# Mutating a minibinder against a putative 4-hydroxy-4-methyl-2-oxoglutarate aldolase

The target is a putative 4-hydroxy-4-methyl-2-oxoglutarate aldolase from Alphaproteobacteria.

Target sequence: MALTVHNPPDAHLTAEEVSAWRAIPTAVISDELNRACTMDAAIKPMVAGTTMSGQAMTVCVMVGDNAPLHYAVAMARPGTILVVDARGHENTAVWGGILTAAAVAARLGGVIIDGAVRDVAEIRESGLPVYARAVVPNGPHKGFGGTINGPVSCAGAAVNPGDLIVGDDDGIVVIRPEDRDGLMAGCKKRIAKEEDILRQIAAGKTTVELQGLPAPEDFA

Starting binder sequence: SGNRRVLPVTAIMPKEMADEVLPKILPVHIQFFADEFGLTPEEVKKVNAKIEETRKGDVTIFRIELTS

Computed backbone of the complex, before any changes:
């Protein structure tokens, strides 16, 4: 068993900055980033109404092994989002109730498993945001190594340690440090524009009228 | 003694992280040893840890071998 640990990110967002992102819908962020840097649709939260935000600690595990996750949780700072490349394997859960309890005690901000989890009742009761590709009762073995804070490809998205993670019921968006400048302001402008559109719809406007699309009768 | 239980791990990290990381991973590895071999709390107290540290360039390598 070999565990490779890489340096954590140097720069940390404040708790206030992280909390501000938790209020921004992932769909708005995705639109602002031109639909880049989202995780696969299969990655969904174990609890409806979930929101989370925080900086990534990345972990790569071998198929059917979860030993690196135990080390990672022991090393993680409060507020960390654990981003786990479990190779997309759906038939062995690498995360369950014991790791959830450990993550809560360590005050992690959330967990993303590109793979399977189990003990969903315990996960739901914990209040910890947990996203996964699948749920299965089969548990892992321990004996293979992995990496902590290396670059990963997780559920179709490239993630580096320290990347900003935002999650809600629609899924996961990854925000790189170089994309952060001006992004919050752009998201807020988009939200304000959408609120104005919704007011006009409530007042009787159609989406065709609001977007300037040709009316159906113009094509006839 | 006869019928020894053994669980090794190799951990590789930047040399500047060695003092921070080793105390965090060693208890986790001891717990893996306890679970693998079904140890009681009293037996866990008797676990021996052999830790070999090798420094190569900018990395530190710990070879941790647990026995009982």

All structures and outcomes here are computed predictions, untested by experiment.

## Round 1: P14A, E16Y, I25N

By the model's reckoning, this variant binds far more weakly than the starting design. It has no reliable placement on the target. Originally, the binder's loop residue Pro14 rests against target His6 and Asn7, while in its first helix Glu16 grazes target Asn7 and Ile25 meets target Tyr71. Polar asparagine may suit that aromatic neighbor poorly, though the three effects cannot be separated.

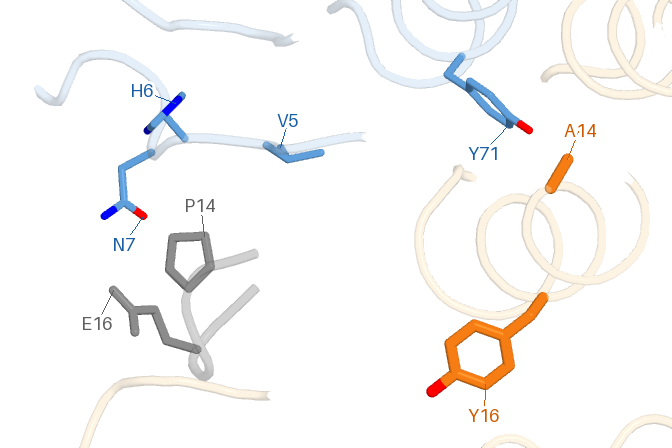
P14A and E16Y laid onto the earlier pose near target Val5, His6, Asn7 and Tyr71, with old side chains gray, new ones orange and target residues blue. Here and below, any dashes link polar atoms that lie close in one sampled model; only those that persist from model to model count as bonds in the text.

## Round 2: P8S, V9R, F32Y

This variant is predicted to be a much weaker binder than the running best. On the binder's first strand, Ser8 loses proline's faint touch on target Met1, Arg9 leaves Met1 for target Phe144, and Thr10 loses its backbone hydrogen bond to Met1. In the helix, Phe32 lay against target Ala67, His70, Tyr71 and Lys142; tyrosine hydrogen-bonds to target Asn66 and His70 but gives up Tyr71. The new polar contacts apparently do not repay the losses.

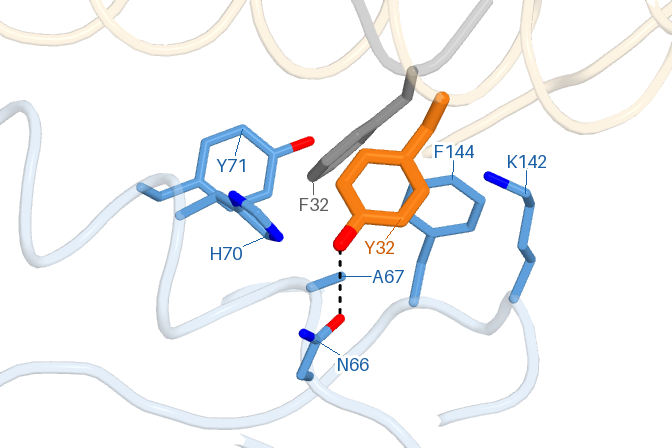
F32Y with target Asn66, Ala67, His70, Tyr71, Lys142 and Phe144.

## Round 3: P8F, I12P, M17F

Together, these mutations sharply decrease predicted affinity. The model cannot place the variant with confidence. Binder Ile12 made backbone hydrogen bonds with target Leu3 and Val5, and proline, lacking an amide hydrogen, is a likely disruptor of such strand pairing. The phenylalanines also add bulk near target Met1 and where binder Met17 met target Asn7 and Pro8.

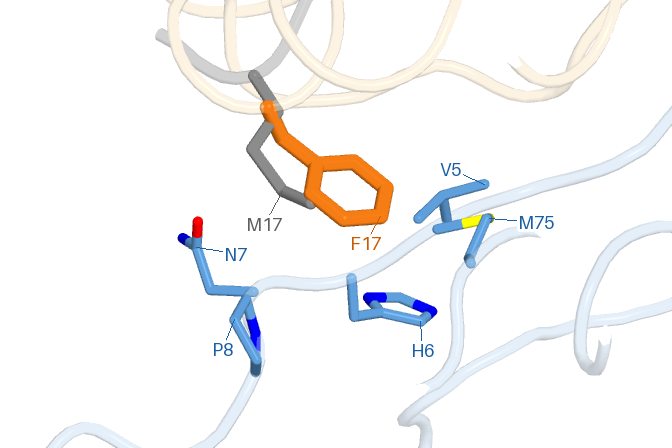
M17F laid onto the earlier pose beside target Val5, His6, Asn7, Pro8 and Met75.

## Round 4: E16T, V28Y

The model rates this variant far below the running best. No dependable complex emerges. Binder Glu16 only brushed target Asn7, whereas binder Val28 sat against His70 and Tyr71 on the target's helix. Tyrosine may be too large for that spot, although threonine's poorer fit in a helix could contribute.

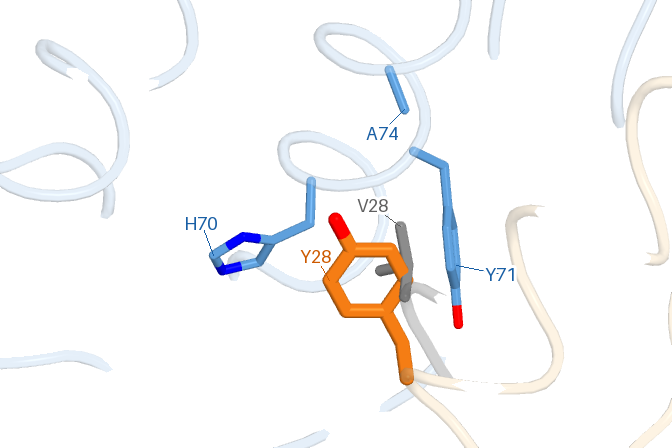
V28Y beside target His70, Tyr71 and Ala74.

## Round 5: H29F, F32L, F62W

This variant is expected to bind much more weakly than the running best. Its position on the target is uncertain. In the binder, Phe29 cannot make histidine's hydrogen bond to target Tyr71, and Leu32 removes the ring that lay beside target His70 and Tyr71. Binder Phe62, on the third strand, had no lasting target contact. No single mutation can be assigned the loss.

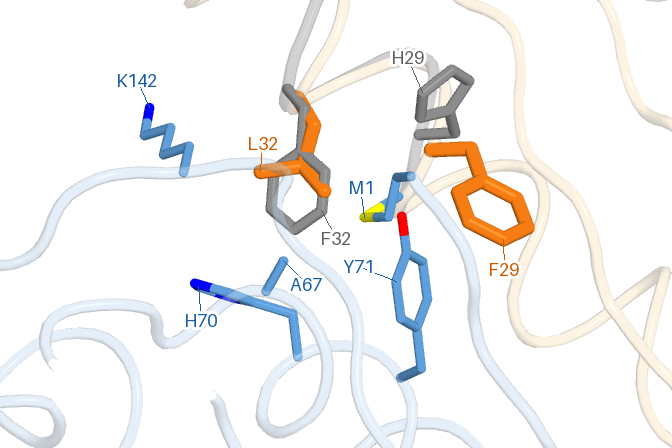
F32L and H29F with target Met1, Ala67, His70, Tyr71 and Lys142.

## Round 6: M17F, K24S

This pair greatly decreases the binder's modelled affinity. The binding mode becomes unclear. A rigid ring replaces the flexible binder Met17 beside target Asn7 and Pro8, and serine is probably too short to reach target Met75 as binder Lys24 did. Either could loosen the helix's hold.

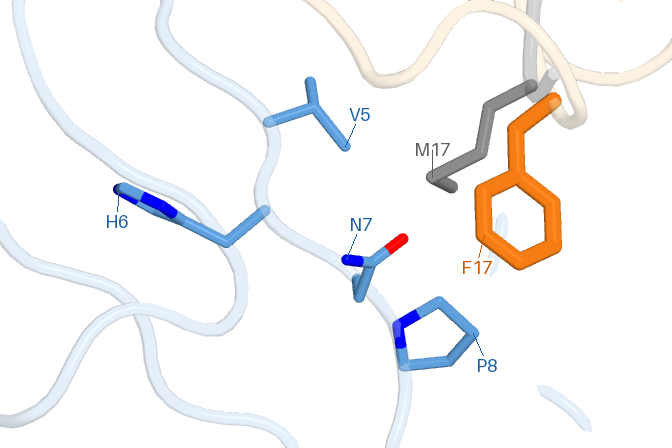
M17F near target Val5, His6, Asn7 and Pro8.

## Round 7: G2K, M17Q, H29F

By the model's reckoning, this is a far weaker binder than the running best. Again there is no trustworthy pose. Binder Gly2 had no regular contact with the target, but the other mutations alter the contact with target Asn7 and Pro8 and remove the hydrogen bond to target Tyr71. Which matters most is unresolved.

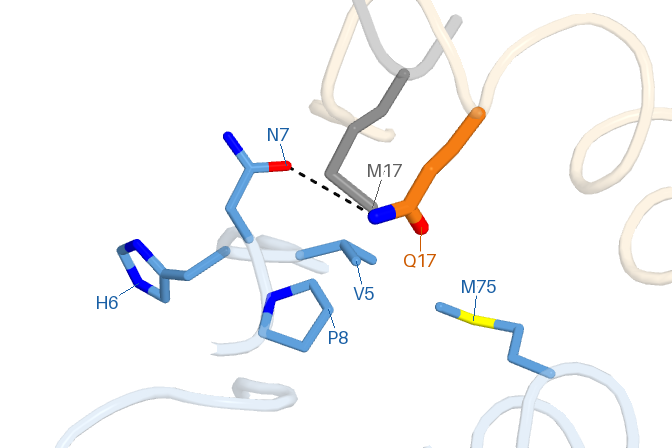
M17Q near target Val5, His6, Asn7, Pro8 and Met75.

## Round 8: A11E, P14A

This variant is a weaker binder than the running best in the prediction. Binder Ala11 scarcely reached target Leu3; Glu11 contacts target Ala2 and forms backbone hydrogen bonds with Leu3 and Val5. Binder Val9 and Met13 also gain backbone bonds, while Thr10 loses its bonds to target Met1 and Leu3. Binder Ala14 keeps target Asn7 but loses His6. The strand seems to slip by one residue into a less favorable pairing.

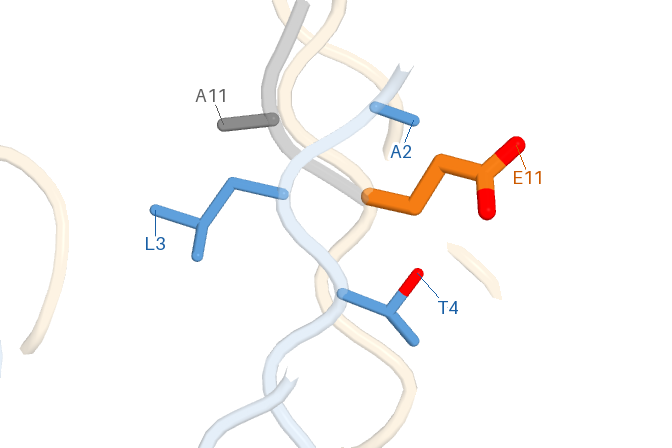
A11E beside target Ala2, Leu3 and Thr4.

## Round 9: A11K, P14E, F32Y

These mutations cut predicted affinity sharply. The model finds no convincing way to dock the variant. Charged side chains replace binder Ala11, near target Leu3, and Pro14, against target His6 and Asn7. Tyrosine again adds a hydroxyl at binder position 32, but this time its contacts cannot be judged.

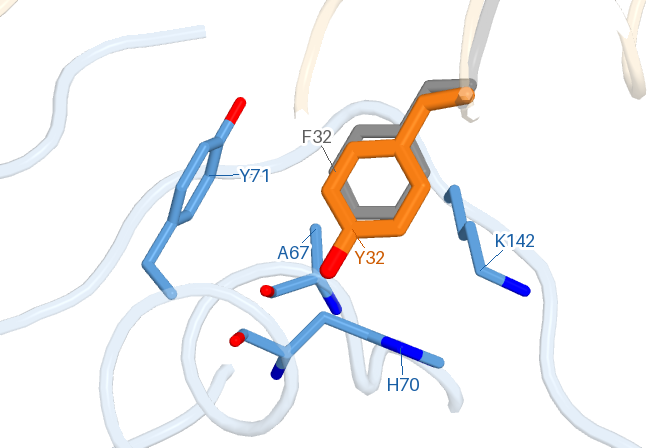
F32Y laid onto the earlier pose among target Ala67, His70, Tyr71 and Lys142.

## Round 10: P14K, H29V, F32I

The model puts this variant's binding well below that of the running best, by a large margin. Its placement is unreliable. The binder loses the proline beside target His6 and both rings at positions 29 and 32, next to target Tyr71. Valine and isoleucine are smaller and branch close to the backbone, so together they may cover that surface poorly.

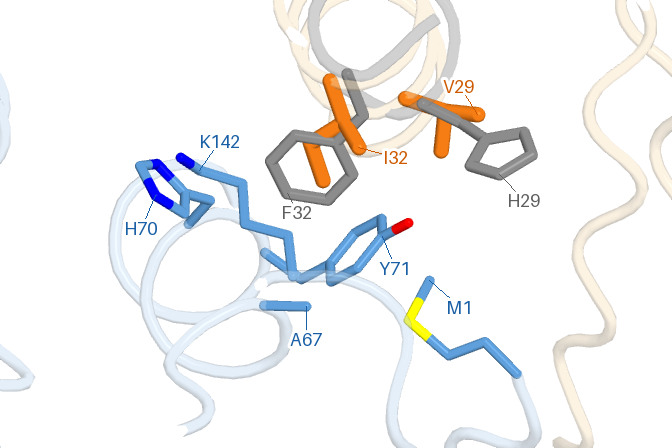
F32I and H29V with target Met1, Ala67, His70, Tyr71 and Lys142.

## Round 11: V6I, F33Y

This variant is predicted to be a stronger binder than the running best. Neither position 6, on the binder's first strand, nor position 33, in its helix, touches the target consistently before or after, so direct contacts do not explain the gain. Both mutations are carried forward.

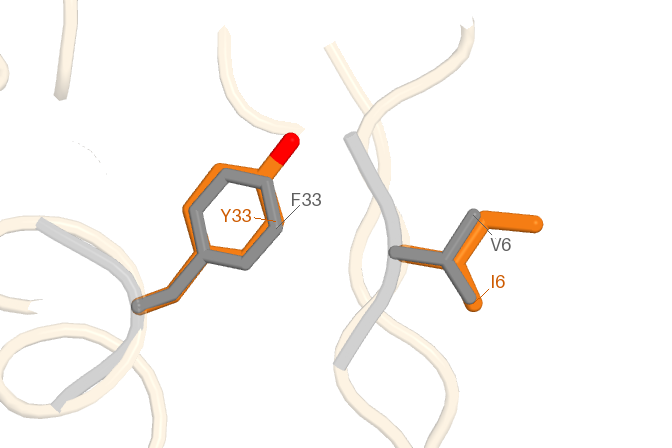
V6I and F33Y, with no target residue close enough to draw.

## Round 12: M17Q, H29F, F32L

These mutations greatly decrease expected affinity. No secure pose is found. In the running best, binder Met17 touches target Val5, Asn7 and Pro8, His29 hydrogen-bonds to target Tyr71, and Phe32 reaches target Met1 as well as its original partners. Disturbing both ends of the helix's contact surface may be too much.

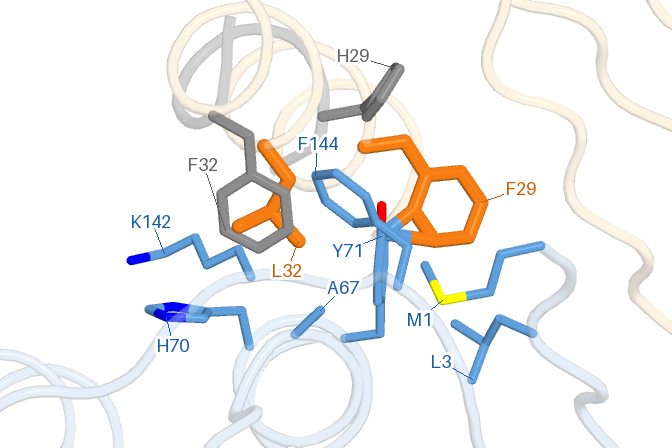
F32L and H29F with target Met1, Leu3, Ala67, His70, Tyr71, Lys142 and Phe144.

## Round 13: K24I, F32V

By the model's reckoning, this variant binds far more weakly than the running best. Binder Ile24 keeps target Met75 and adds Ala74, and binder His29 now also leans on target Tyr71. Val32, however, retains only target Lys142, losing Met1, Ala67, His70 and Tyr71. The missing ring is the likeliest cause.

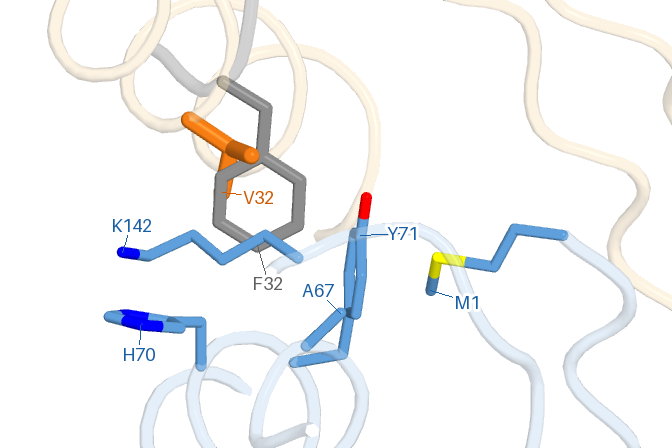
F32V with target Met1, Ala67, His70, Tyr71 and Lys142.

## Round 14: T10V, F32E

This variant is modelled as a much weaker binder than the running best. Binder Val10 preserves the backbone bonds to target Met1 and Leu3. Glu32 trades phenylalanine's broad contact for a salt bridge with target Lys142. Binder Ile25 and His29 gain contact with target Met75 and Tyr71, respectively, but Pro14 loses target His6 and Met17 loses target Pro8. A charge pair seems a poor substitute for the ring.

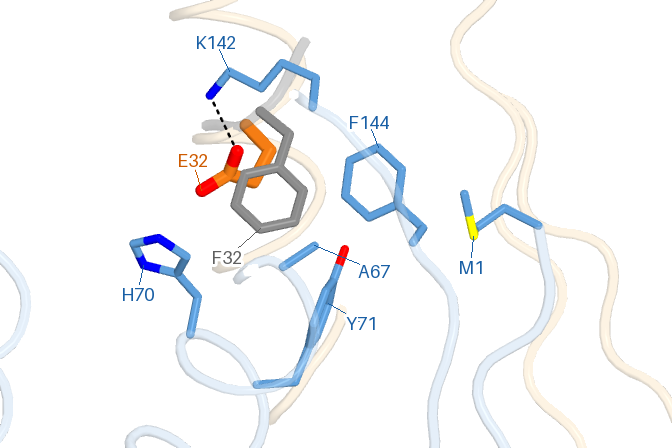
F32E with target Met1, Ala67, His70, Tyr71, Lys142 and Phe144.

## Round 15: R5L, P8E, H29F

Together, these mutations increase the binder's predicted affinity. The pose shifts. Where binder Pro8 only skimmed target Met1, Glu8 makes backbone hydrogen bonds with Met1 and Leu3, the former role of binder Thr10. Thr10 now pairs with target Leu3 and Val5, and binder Ile12 releases Leu3, so the strand has effectively moved by two residues. Removing proline frees a backbone NH, which plausibly permits this pairing.

Binder Leu7 now meets target Met1 and Tyr71, while Val9 leaves Met1. Binder Phe29 exchanges the hydrogen bond to Tyr71 for nonpolar contact with Tyr71 and Met1, and Leu5, like the arginine before it, stays out of the interface. H29F appeared in three much weaker predicted binders, so its value may depend on its companions. All three mutations are carried forward.

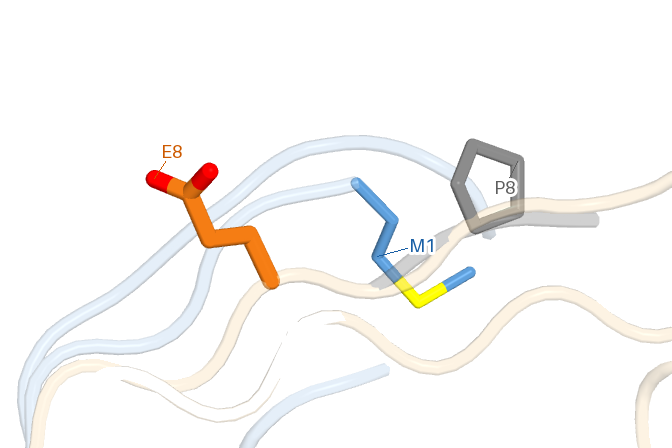
P8E beside target Met1, with the old binder laid onto the new pose.

## Round 16: L7A, F29N, F32P

The model judges this variant far weaker than the running best. It cannot be positioned reliably. Binder Leu7 and Phe29 both contacted target Met1 and Tyr71, and Phe32 also bordered Tyr71. Replacing all three probably dismantles this hydrophobic cluster, and proline may distort the helix too.

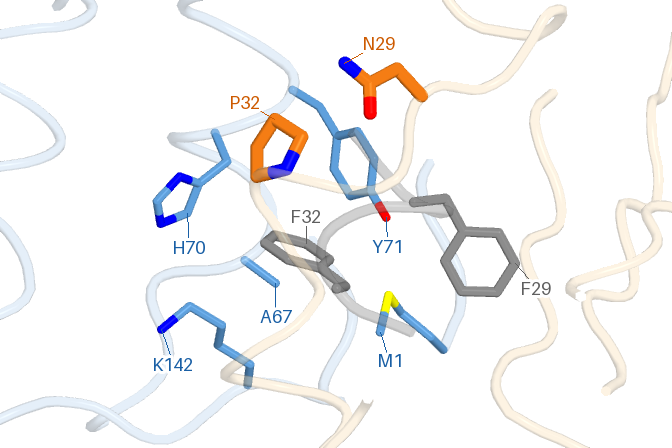
F32P and F29N laid onto the earlier pose with target Met1, Ala67, His70, Tyr71 and Lys142.

## Round 17: T10Y, F29V

This variant is about the same as the running best in predicted binding. Binder Tyr10 keeps the backbone bonds to target Leu3 and Val5 and adds contact with Ala2, while binder Val21 gains target Met75. Val29 loses target Met1 and hardly reaches Tyr71. Gains and losses may cancel, or neither may matter much. The mutations are not kept.

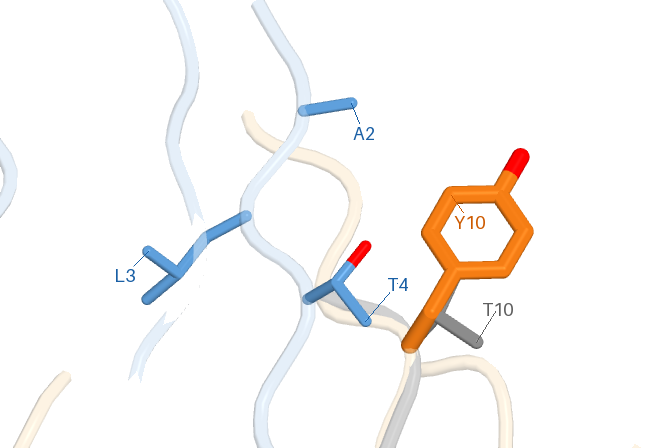
T10Y beside target Ala2, Leu3 and Thr4.

## Round 18: M17R, P23E

This pair increases the binder's computed affinity. Binder Met17 simply rested against target Asn7 and Pro8. Arg17 stays against Asn7, hydrogen-bonds to it and to the backbone of Pro8, and forms a salt bridge with target Asp10. A long, positive hydrogen-bond donor appears well suited to this polar loop. Binder Val21 gains target Val5 and Met75, while Ile12 loses target Thr4. Glu23 has no stable target contact, but replacing a helical proline could help indirectly, so arginine cannot take sole credit. Both mutations are kept.

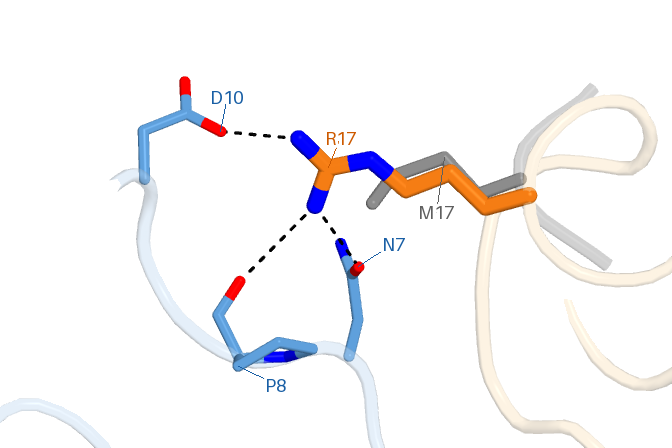
M17R with target Asn7, Pro8 and Asp10.

## The final design

The best design overall comes from round 18 and carries R5L, V6I, P8E, M17R, P23E, H29F and F33Y. It is predicted to bind far better than the starting design, with a confidently modelled interface.

Final binder sequence: SGNRLILEVTAIMPKERADEVLEKILPVFIQFYADEFGLTPEEVKKVNAKIEETRKGDVTIFRIELTS

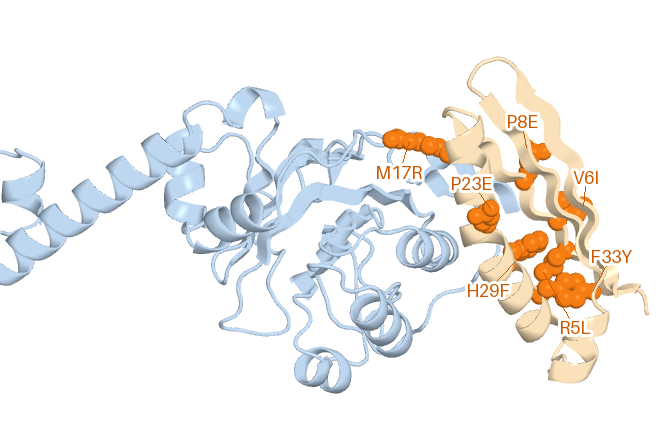
The whole final complex, with the target pale blue, the binder pale orange and side chains that differ from the start as orange spheres.

## What this target wants from a binder

The predictions favor a strand paired with the target's N-terminus. Binder positions 8, 10 and 12 make backbone bonds along target Met1, Leu3, Val5 and Asn7, with binder Met13 lying against target Val5, His6 and Asn7. These bonds need an available backbone more than a particular side chain: position 10 keeps them as threonine, valine or tyrosine. Proline is best avoided at the pairing positions.

They also favor hydrophobic cover around target Tyr71, supplied by binder Leu7, Ile25, Val28, Phe29 and Phe32. Phe32 looks the most important to keep, since every variant replacing it is predicted to be far weaker, although each has other mutations too. Position 29 is more permissive, accepting valine alongside Tyr10. Binder Val21, Lys24 and Ile25 extend the cover to target Met75, and arginine is favored at position 17, facing the target's Asn7 to Asp10 loop.

The predictions argue, tentatively, against bulk at binder position 28, a polar residue at 25, a short side chain at 24 and phenylalanine at 17. They also disfavor giving up the broad contact of binder Phe32 for hydrogen bonds or a salt bridge.